Client: My target is a bacterial methyltransferase type 11 domain-containing protein. The site is a stretch of strand at its C-terminal end, plus neighbouring strands, loops and helices.

Target sequence: MKLNVGCGRNILEGWINLDSQALPGVNIIADLNTCASTPLPLEDDSVDEFLLSHVMEHIPNVLPMMQELYRVARPGARMVVRVPHGASDDAFEDPTHVRQMFHGSFGYFSQPYYWRADYGYRGDWITDRIELTVADRLRALPQDQIWQQIQSQRNSVVEMVAHMRAAKPARMPLRELQNAPQIVLV

Starting minibinder: GVFYKFLAFVEEVKLLKNSDDDDKKLVKVKIRDNDDETHTKELSVKEAKQYFEDKGFFPSIIDRKLEAQQ

Computed backbone of the complex, before any changes:
């Protein structure tokens, strides 16, 4: 089963399309903000692949959502997240955005990031790769200088595509179990 | 700190010849490796996707780059 989470009008054939609005082609009507109290109408370990395309920046209760997606995920299920980079104008310009995501933010959907504190999150998504769309002005620079710009200057990365997988059973919250995701500049 | 592993920089994917068939659709692909050395190839989309898989990239990068040119 492939789940298109928060699909809006972007309906994918061969996928289960999920949105809060009853738009044409939506298969599951569900509110991603109520996952802490209202489970999605999907069985444990039933989903092989997830797409969150321009969804996560709109979801105030993001950890309950990611934990619920983890419940329905099969062990090793793949997730693709597409969001604007949090230092971009686009991340701030749309007034319906409730958060800005940074390329380091995806680690907080994994258990090893909670080695100092327990905020009640029980999901475990491993980030394997992050594609960073670099601004046109940077493309001629050496890669180390591009990386320095990304670390210091706004509008250096337009968009991110994160590739993650469900670690089931969940790993222990130990700092040494953190992985180093791969960065692909695009 | 946290370490990231750079695989490469997909510097350019440019449509050279359009087609509905990935075997006949041609692209220019420009990749910069970790040493900033540029590798340029002209390939069918099918060949380019295989080249990306061999390098450890997702072939879907090609599709996203081409969609941005429409």
């Amino acid at each position: 089963m492939k789940l298109n989470v928060g699909c809006g009008r972007n309906i994918l054939e061969g996928w289960i399309n999920l949105d809060s609005q009853a738009l044409p082609g939506v298969n599951i009507i569900a509110d991603l903000n109520t996952c802490a109290s209202t489970p999605l109408p999907l069985e444990d370990d039933s989903v092989d692949e997830f797409l969150l395309s321009h969804v996560m920046e709109h979801i105030p209760n993001v950890l309950p959502m990611m934990q619920e997606l983890y419940r329905v995920a099969r062990p090793g299920a793949r997730m693709v997240v597409r969001v604007p980079h949090g230092a971009s104008d686009d991340a701030f310009e749309d007034p319906t955005h409730v958060r800005q995501m940074f390329h380091g933010s995806f680690g907080y959907f994994s258990q090893p990031y909670y080695w100092r504190a327990d905020y009640g999150y029980r999901g475990d998504w491993i980030t394997d790769r992050i594609e960073l769309t670099v601004a046109d002005r940077l493309r001629a620079l050496p890669q180390d200088q591009i990386w320095q710009q990304i670390q210091s200057q706004r509008n250096s990365v337009v968009e991110m595509v994160a590739h993650m997988r469900a670690a089931k059973p969940a790993r222990m919250p130990l700092r040494e179990l953190q992985n180093a995701p791969q960065i692909v500049l695009v | 700190g946290v370490f990231y592993k750079f695989l490469a920089f997909v510097e350019e994917v440019k449509l050279l010849k359009n087609s509905d068939d990935d075997d006949k659709k041609l692209v220019k692909v420009k990749i910069r490796d970790n040493d900033d050395e540029t590798h340029t190839k002209e390939l069918s989309v099918k060949e380019a996707k295989q080249y990306f898989e061999d390098k450890g990239f997702f072939p879907s990068i090609i599709d996203r780059k081409l969609e941005a040119q429409q």

Consultant: All structures and outcomes here are model predictions, untested by experiment. Positions up to 70 belong to the binder, and every higher number to the target. Each step is compared with the parent sequence, the best design so far.

Client: What does A8F do? Ala8 makes a backbone hydrogen bond with the target's Leu185.

Consultant: It ranks worse, and the variant cannot be placed reliably. A ring may be too bulky where the two backbones pair.

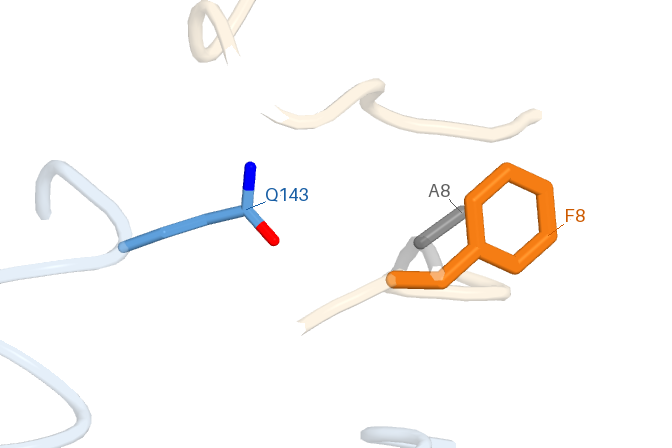
A8F near target Gln143, with the old side chain gray, the new one orange and target residues blue. Each close-up shows one of several predicted models, with close polar atoms joined by dashes; the text follows the consensus of the predictions, so the two can differ.

Client: And I61K? Ile61, in the binder's second helix, rests against Glu131 and Val186.

Consultant: Predicted binding is weaker, with no dependable pose. Despite the acidic neighbour, this spot probably prefers a nonpolar side chain.

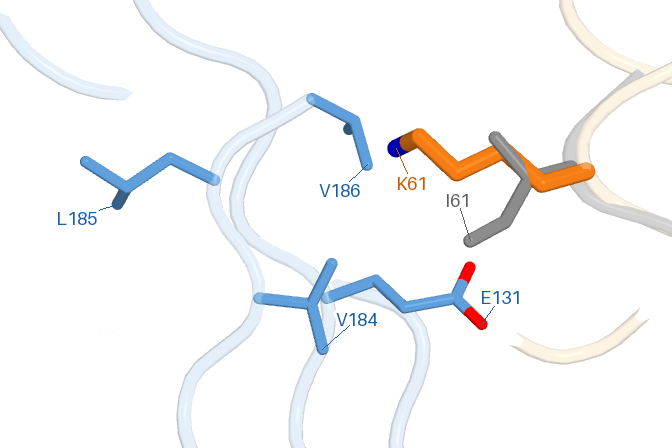
I61K overlaid on the earlier pose, with target Glu131, Val184, Leu185 and Val186.

Client: What about F6I? Phe6 sits in a loop against Trp147, Ile183 and Leu185.

Consultant: This change is predicted to boost binding and is kept. Isoleucine touches the same residues, so its compact, branched shape may fit this hydrophobic patch better.

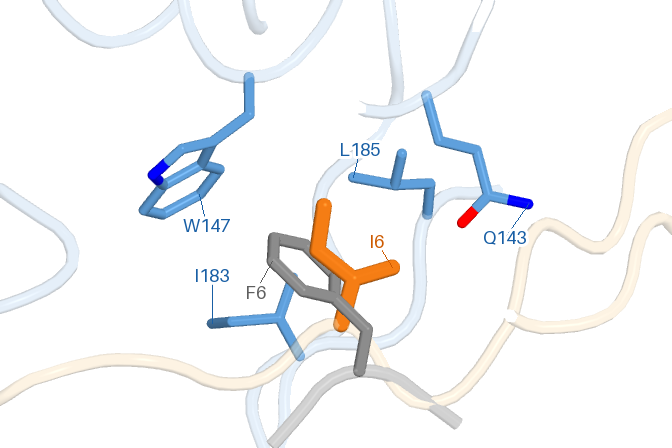
F6I with target Gln143, Trp147, Ile183 and Leu185.

Client: Loop residue Asn34 only grazes Gln143. How does N34S fare?

Consultant: It ranks better and joins the parent sequence. Serine's contact is equally faint, and although Val2 now reaches Tyr113, the contacts offer no clear explanation.

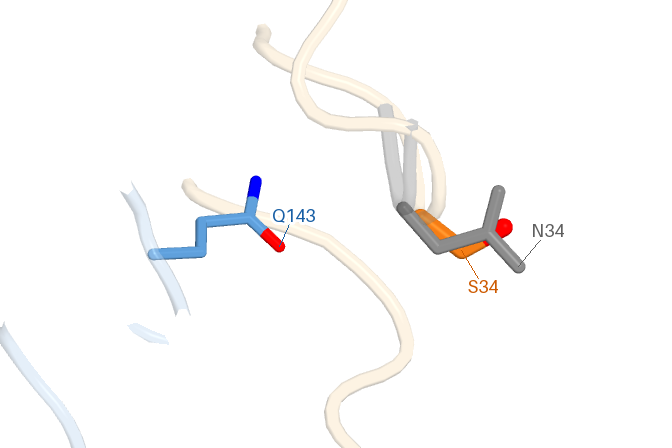
N34S beside target Gln143.

Client: And F3K, where Phe3 just brushes Ala180?

Consultant: Predicted binding is about the same, so Phe3 stays. Lysine also hardly meets the target, which may explain the indifference.

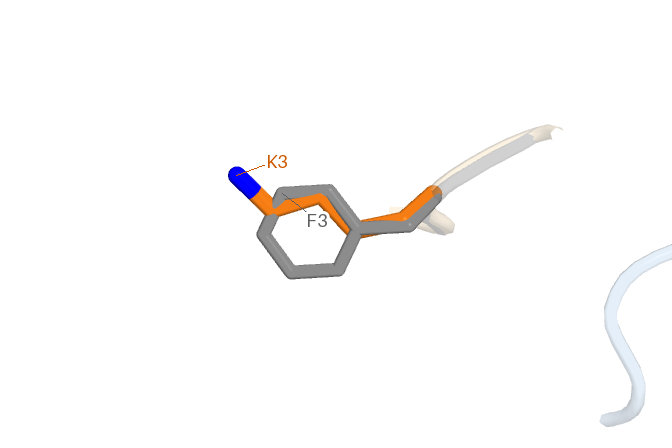
F3K, with no target residue close enough to draw.

Client: Val10, in the first strand, pairs backbones with Leu185 and touches Val186. What does V10Y do?

Consultant: It is predicted to bind far worse. No reliable pose emerges; a large ring plausibly disrupts the strand pairing.

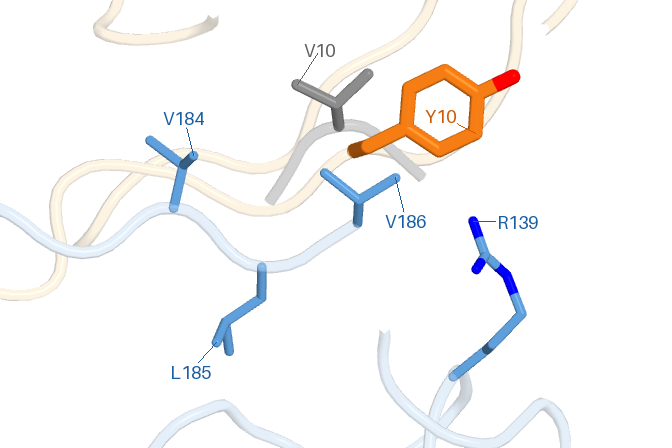
V10Y with target Arg139, Val184, Leu185 and Val186.

Client: What about F3K+F58S? Phe3 skims Ala180, while loop residue Phe58 lies against Arg129 and His163.

Consultant: The pair is predicted to improve binding, and both carry forward. Lys3 stays peripheral, and Ser58 only grazes Arg129, Glu131 and His163. Since F3K alone is neutral, F58S probably drives the gain, perhaps because serine suits these polar surroundings.

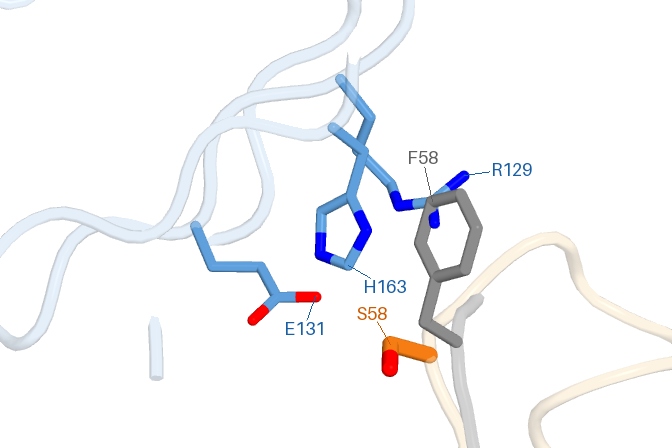
F58S with target Arg129, Glu131 and His163.

Client: And L7N? Leu7 contacts Gln182 and Val184, and its backbone bonds to Ile183.

Consultant: It ranks about level and is not adopted. Asparagine loses Val184 but adds a hydrogen bond to the Ile183 backbone, possibly an even trade.

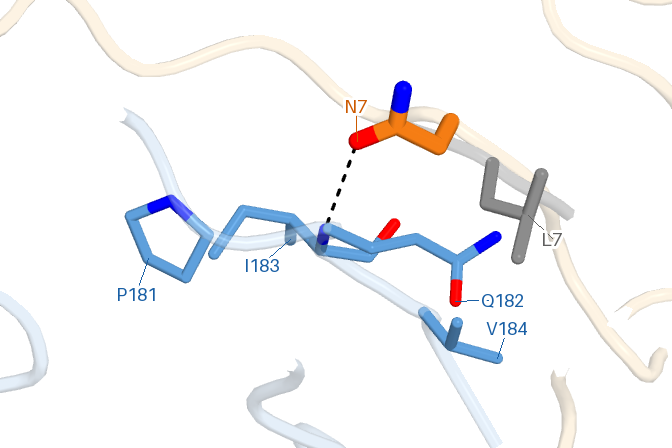
L7N with target Pro181, Gln182, Ile183 and Val184.

Client: Next is L7I+F9Y+F57L. Leu7 has those same partners, Phe9 meets Arg139, Gln143, Ile146, Leu185 and Val186, and Phe57 scarcely reaches Arg129 and Val184.

Consultant: Predicted binding is stronger, making this the parent sequence. Ile7 keeps leucine's contacts, Leu57 settles against Val184, and Tyr9 adds Val134 and a hydrogen bond to the Arg139 backbone. Its hydroxyl may help anchor the ring, but this step cannot separate the three changes.

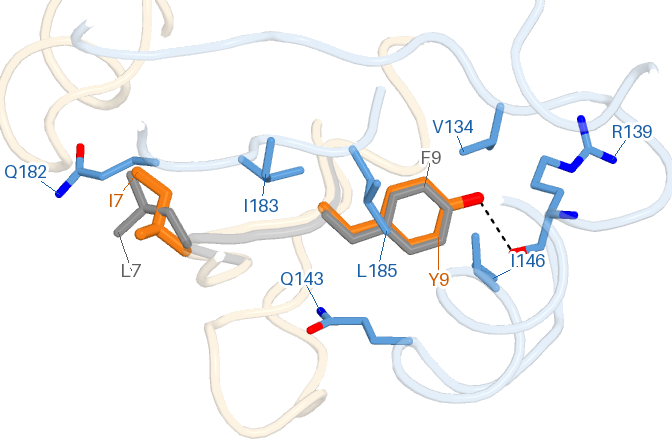
F9Y and L7I with target Val134, Arg139, Gln143, Ile146, Gln182, Ile183 and Leu185.

Client: Arg32, on the second strand, hydrogen-bonds to the backbone of Arg139 and Leu141. What happens with R32L?

Consultant: It is predicted to diminish binding sharply. Leucine merely brushes Gln143, and Tyr9 and Asp33 lose contacts too. Arginine's hydrogen bonds, which leucine's side chain cannot make, probably secure this region.

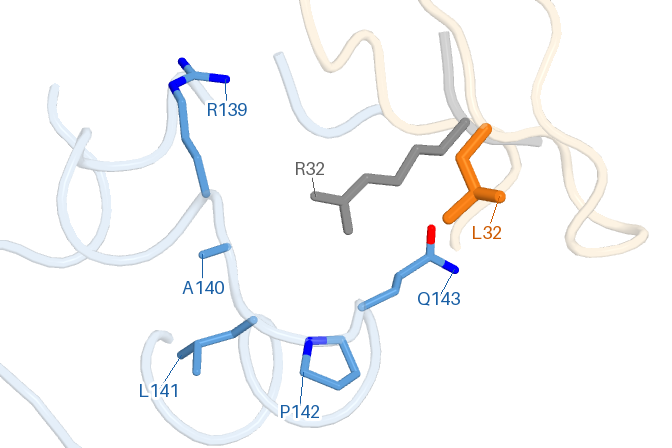
R32L with target Arg139 through Gln143.

Client: And D36S? Asp36, on the third strand, touches Pro142 and hydrogen-bonds to both the backbone and side chain of Gln143.

Consultant: That ranks worse. Serine holds no lasting contact, likely being too short to replace the carboxylate's bonds.

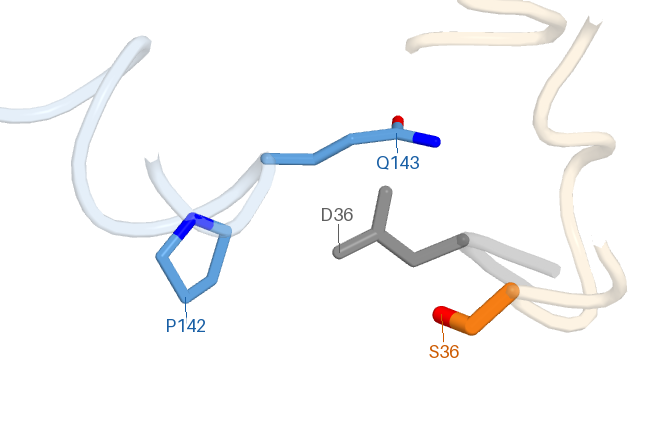
D36S with target Pro142 and Gln143.

Client: Back at Ala8, with its backbone bond to Leu185, what does A8V do?

Consultant: It is predicted to impair binding, although valine keeps that bond and adds contact with Val184. Taken with A8F, this suggests little room for anything beyond alanine.

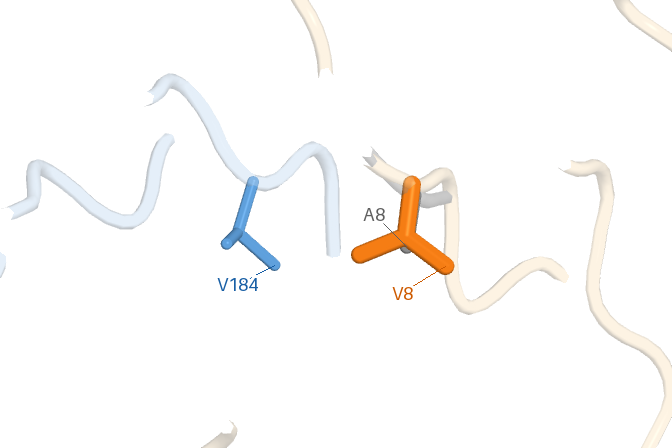
A8V beside target Val184.

Client: How about K5R+E11F+D36G? Lys5 pairs backbones with Ile183, Glu11 grazes Arg139, and Asp36 holds Pro142 and Gln143.

Consultant: The combination ranks far worse. Arg5 and Phe11 behave like their predecessors, but Gly36 loses its hold, and Arg32 no longer bonds to Arg139. D36S makes the missing aspartate a suspect, though the other changes may contribute.

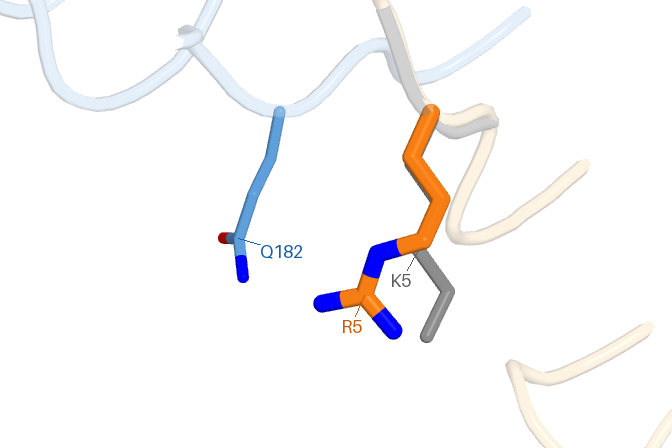
K5R beside target Gln182.

Client: And D36Y+I61Y? That replaces Asp36 at Pro142 and Gln143, and Ile61 at Glu131 and Val186.

Consultant: Predicted binding is much weaker, and the pose is uncertain. Lost hydrogen bonds, crowding by the rings or both could be responsible.

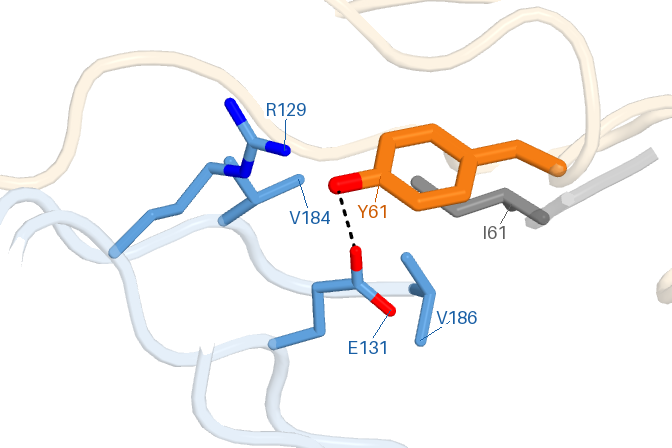
I61Y with target Arg129, Glu131, Val184 and Val186.

Client: What of Y4M+V10M? Tyr4 nestles among His103, Trp147, Pro181 and Ile183, while Val10 pairs with Leu185.

Consultant: This variant is predicted to bind far worse. Met4 keeps the same partners and Met10 adds Val184, so the contacts don't explain it. Losing the ring at position 4 or lengthening residue 10 might matter.

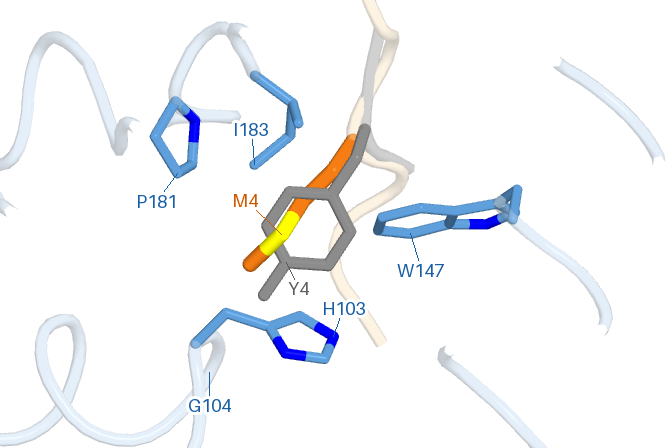
Y4M with target His103, Gly104, Trp147, Pro181 and Ile183.

Client: Ile6 now touches Gln143, Trp147, Ile183 and Leu185. What does I6F do?

Consultant: Restoring phenylalanine ranks worse. The ring loses Trp147 here, supporting the inference from F6I that isoleucine fits better.

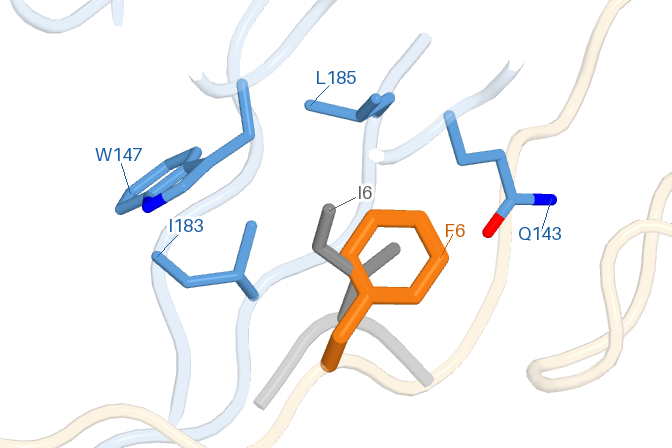
I6F with target Gln143, Trp147, Ile183 and Leu185.

Client: And G1Q? Gly1 has no persistent target contact.

Consultant: Predicted binding is essentially unchanged, so Gly1 stays. Glutamine finds no partner either, presumably because this tip lies outside the interface.

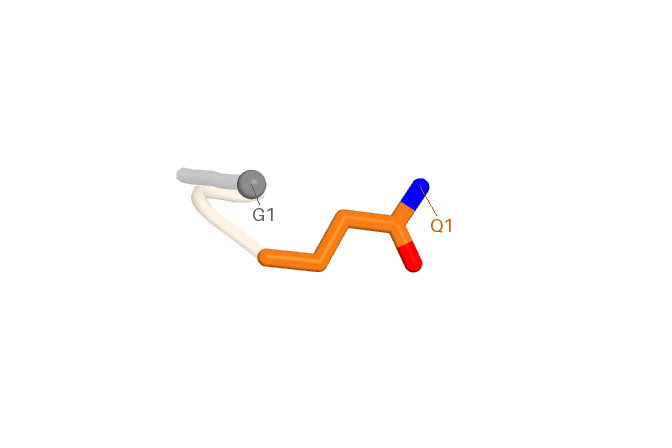
G1Q, with no target residue near enough to show.

Client: Which design ranks best overall?

Consultant: The parent sequence from step nine, which carries F3K+F6I+L7I+F9Y+N34S+F57L+F58S. It is predicted to bind far better than the start, with a confidently modelled interface.

Its sequence: GVKYKIIAYVEEVKLLKNSDDDDKKLVKVKIRDSDDETHTKELSVKEAKQYFEDKGLSPSIIDRKLEAQQ

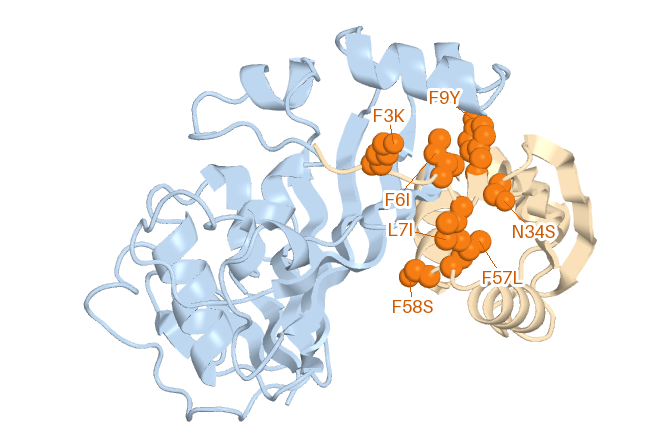
The whole final complex, target pale blue and binder pale orange, with side chains that differ from the start as orange spheres.

Client: So what does this target want from a binder?

Consultant: The predictions favor a backbone that pairs with the target's Ile183 and Leu185 through binder positions 5, 7, 8 and 10. Along that stretch, they prefer isoleucine at 6 against the Trp147 patch, small alanine at 8 and compact valine at 10. Tyrosines at 4 and 9 make broad contacts, though neither is assessed alone.

Beside that stretch, they favor Arg32 and Asp36 for hydrogen bonds to the target's Arg139 to Gln143 segment, nonpolar Ile61 against Val186, and probably a small polar residue at 58. Arg64 forms a salt bridge with Glu131, but no step probes its value.

Positions 1, 3 and 7 appear more tolerant. For predicted binding, avoid bulk at 8 and 10, phenylalanine at 6, lysine at 61, and changes that remove the side-chain hydrogen bonds of Arg32 or Asp36.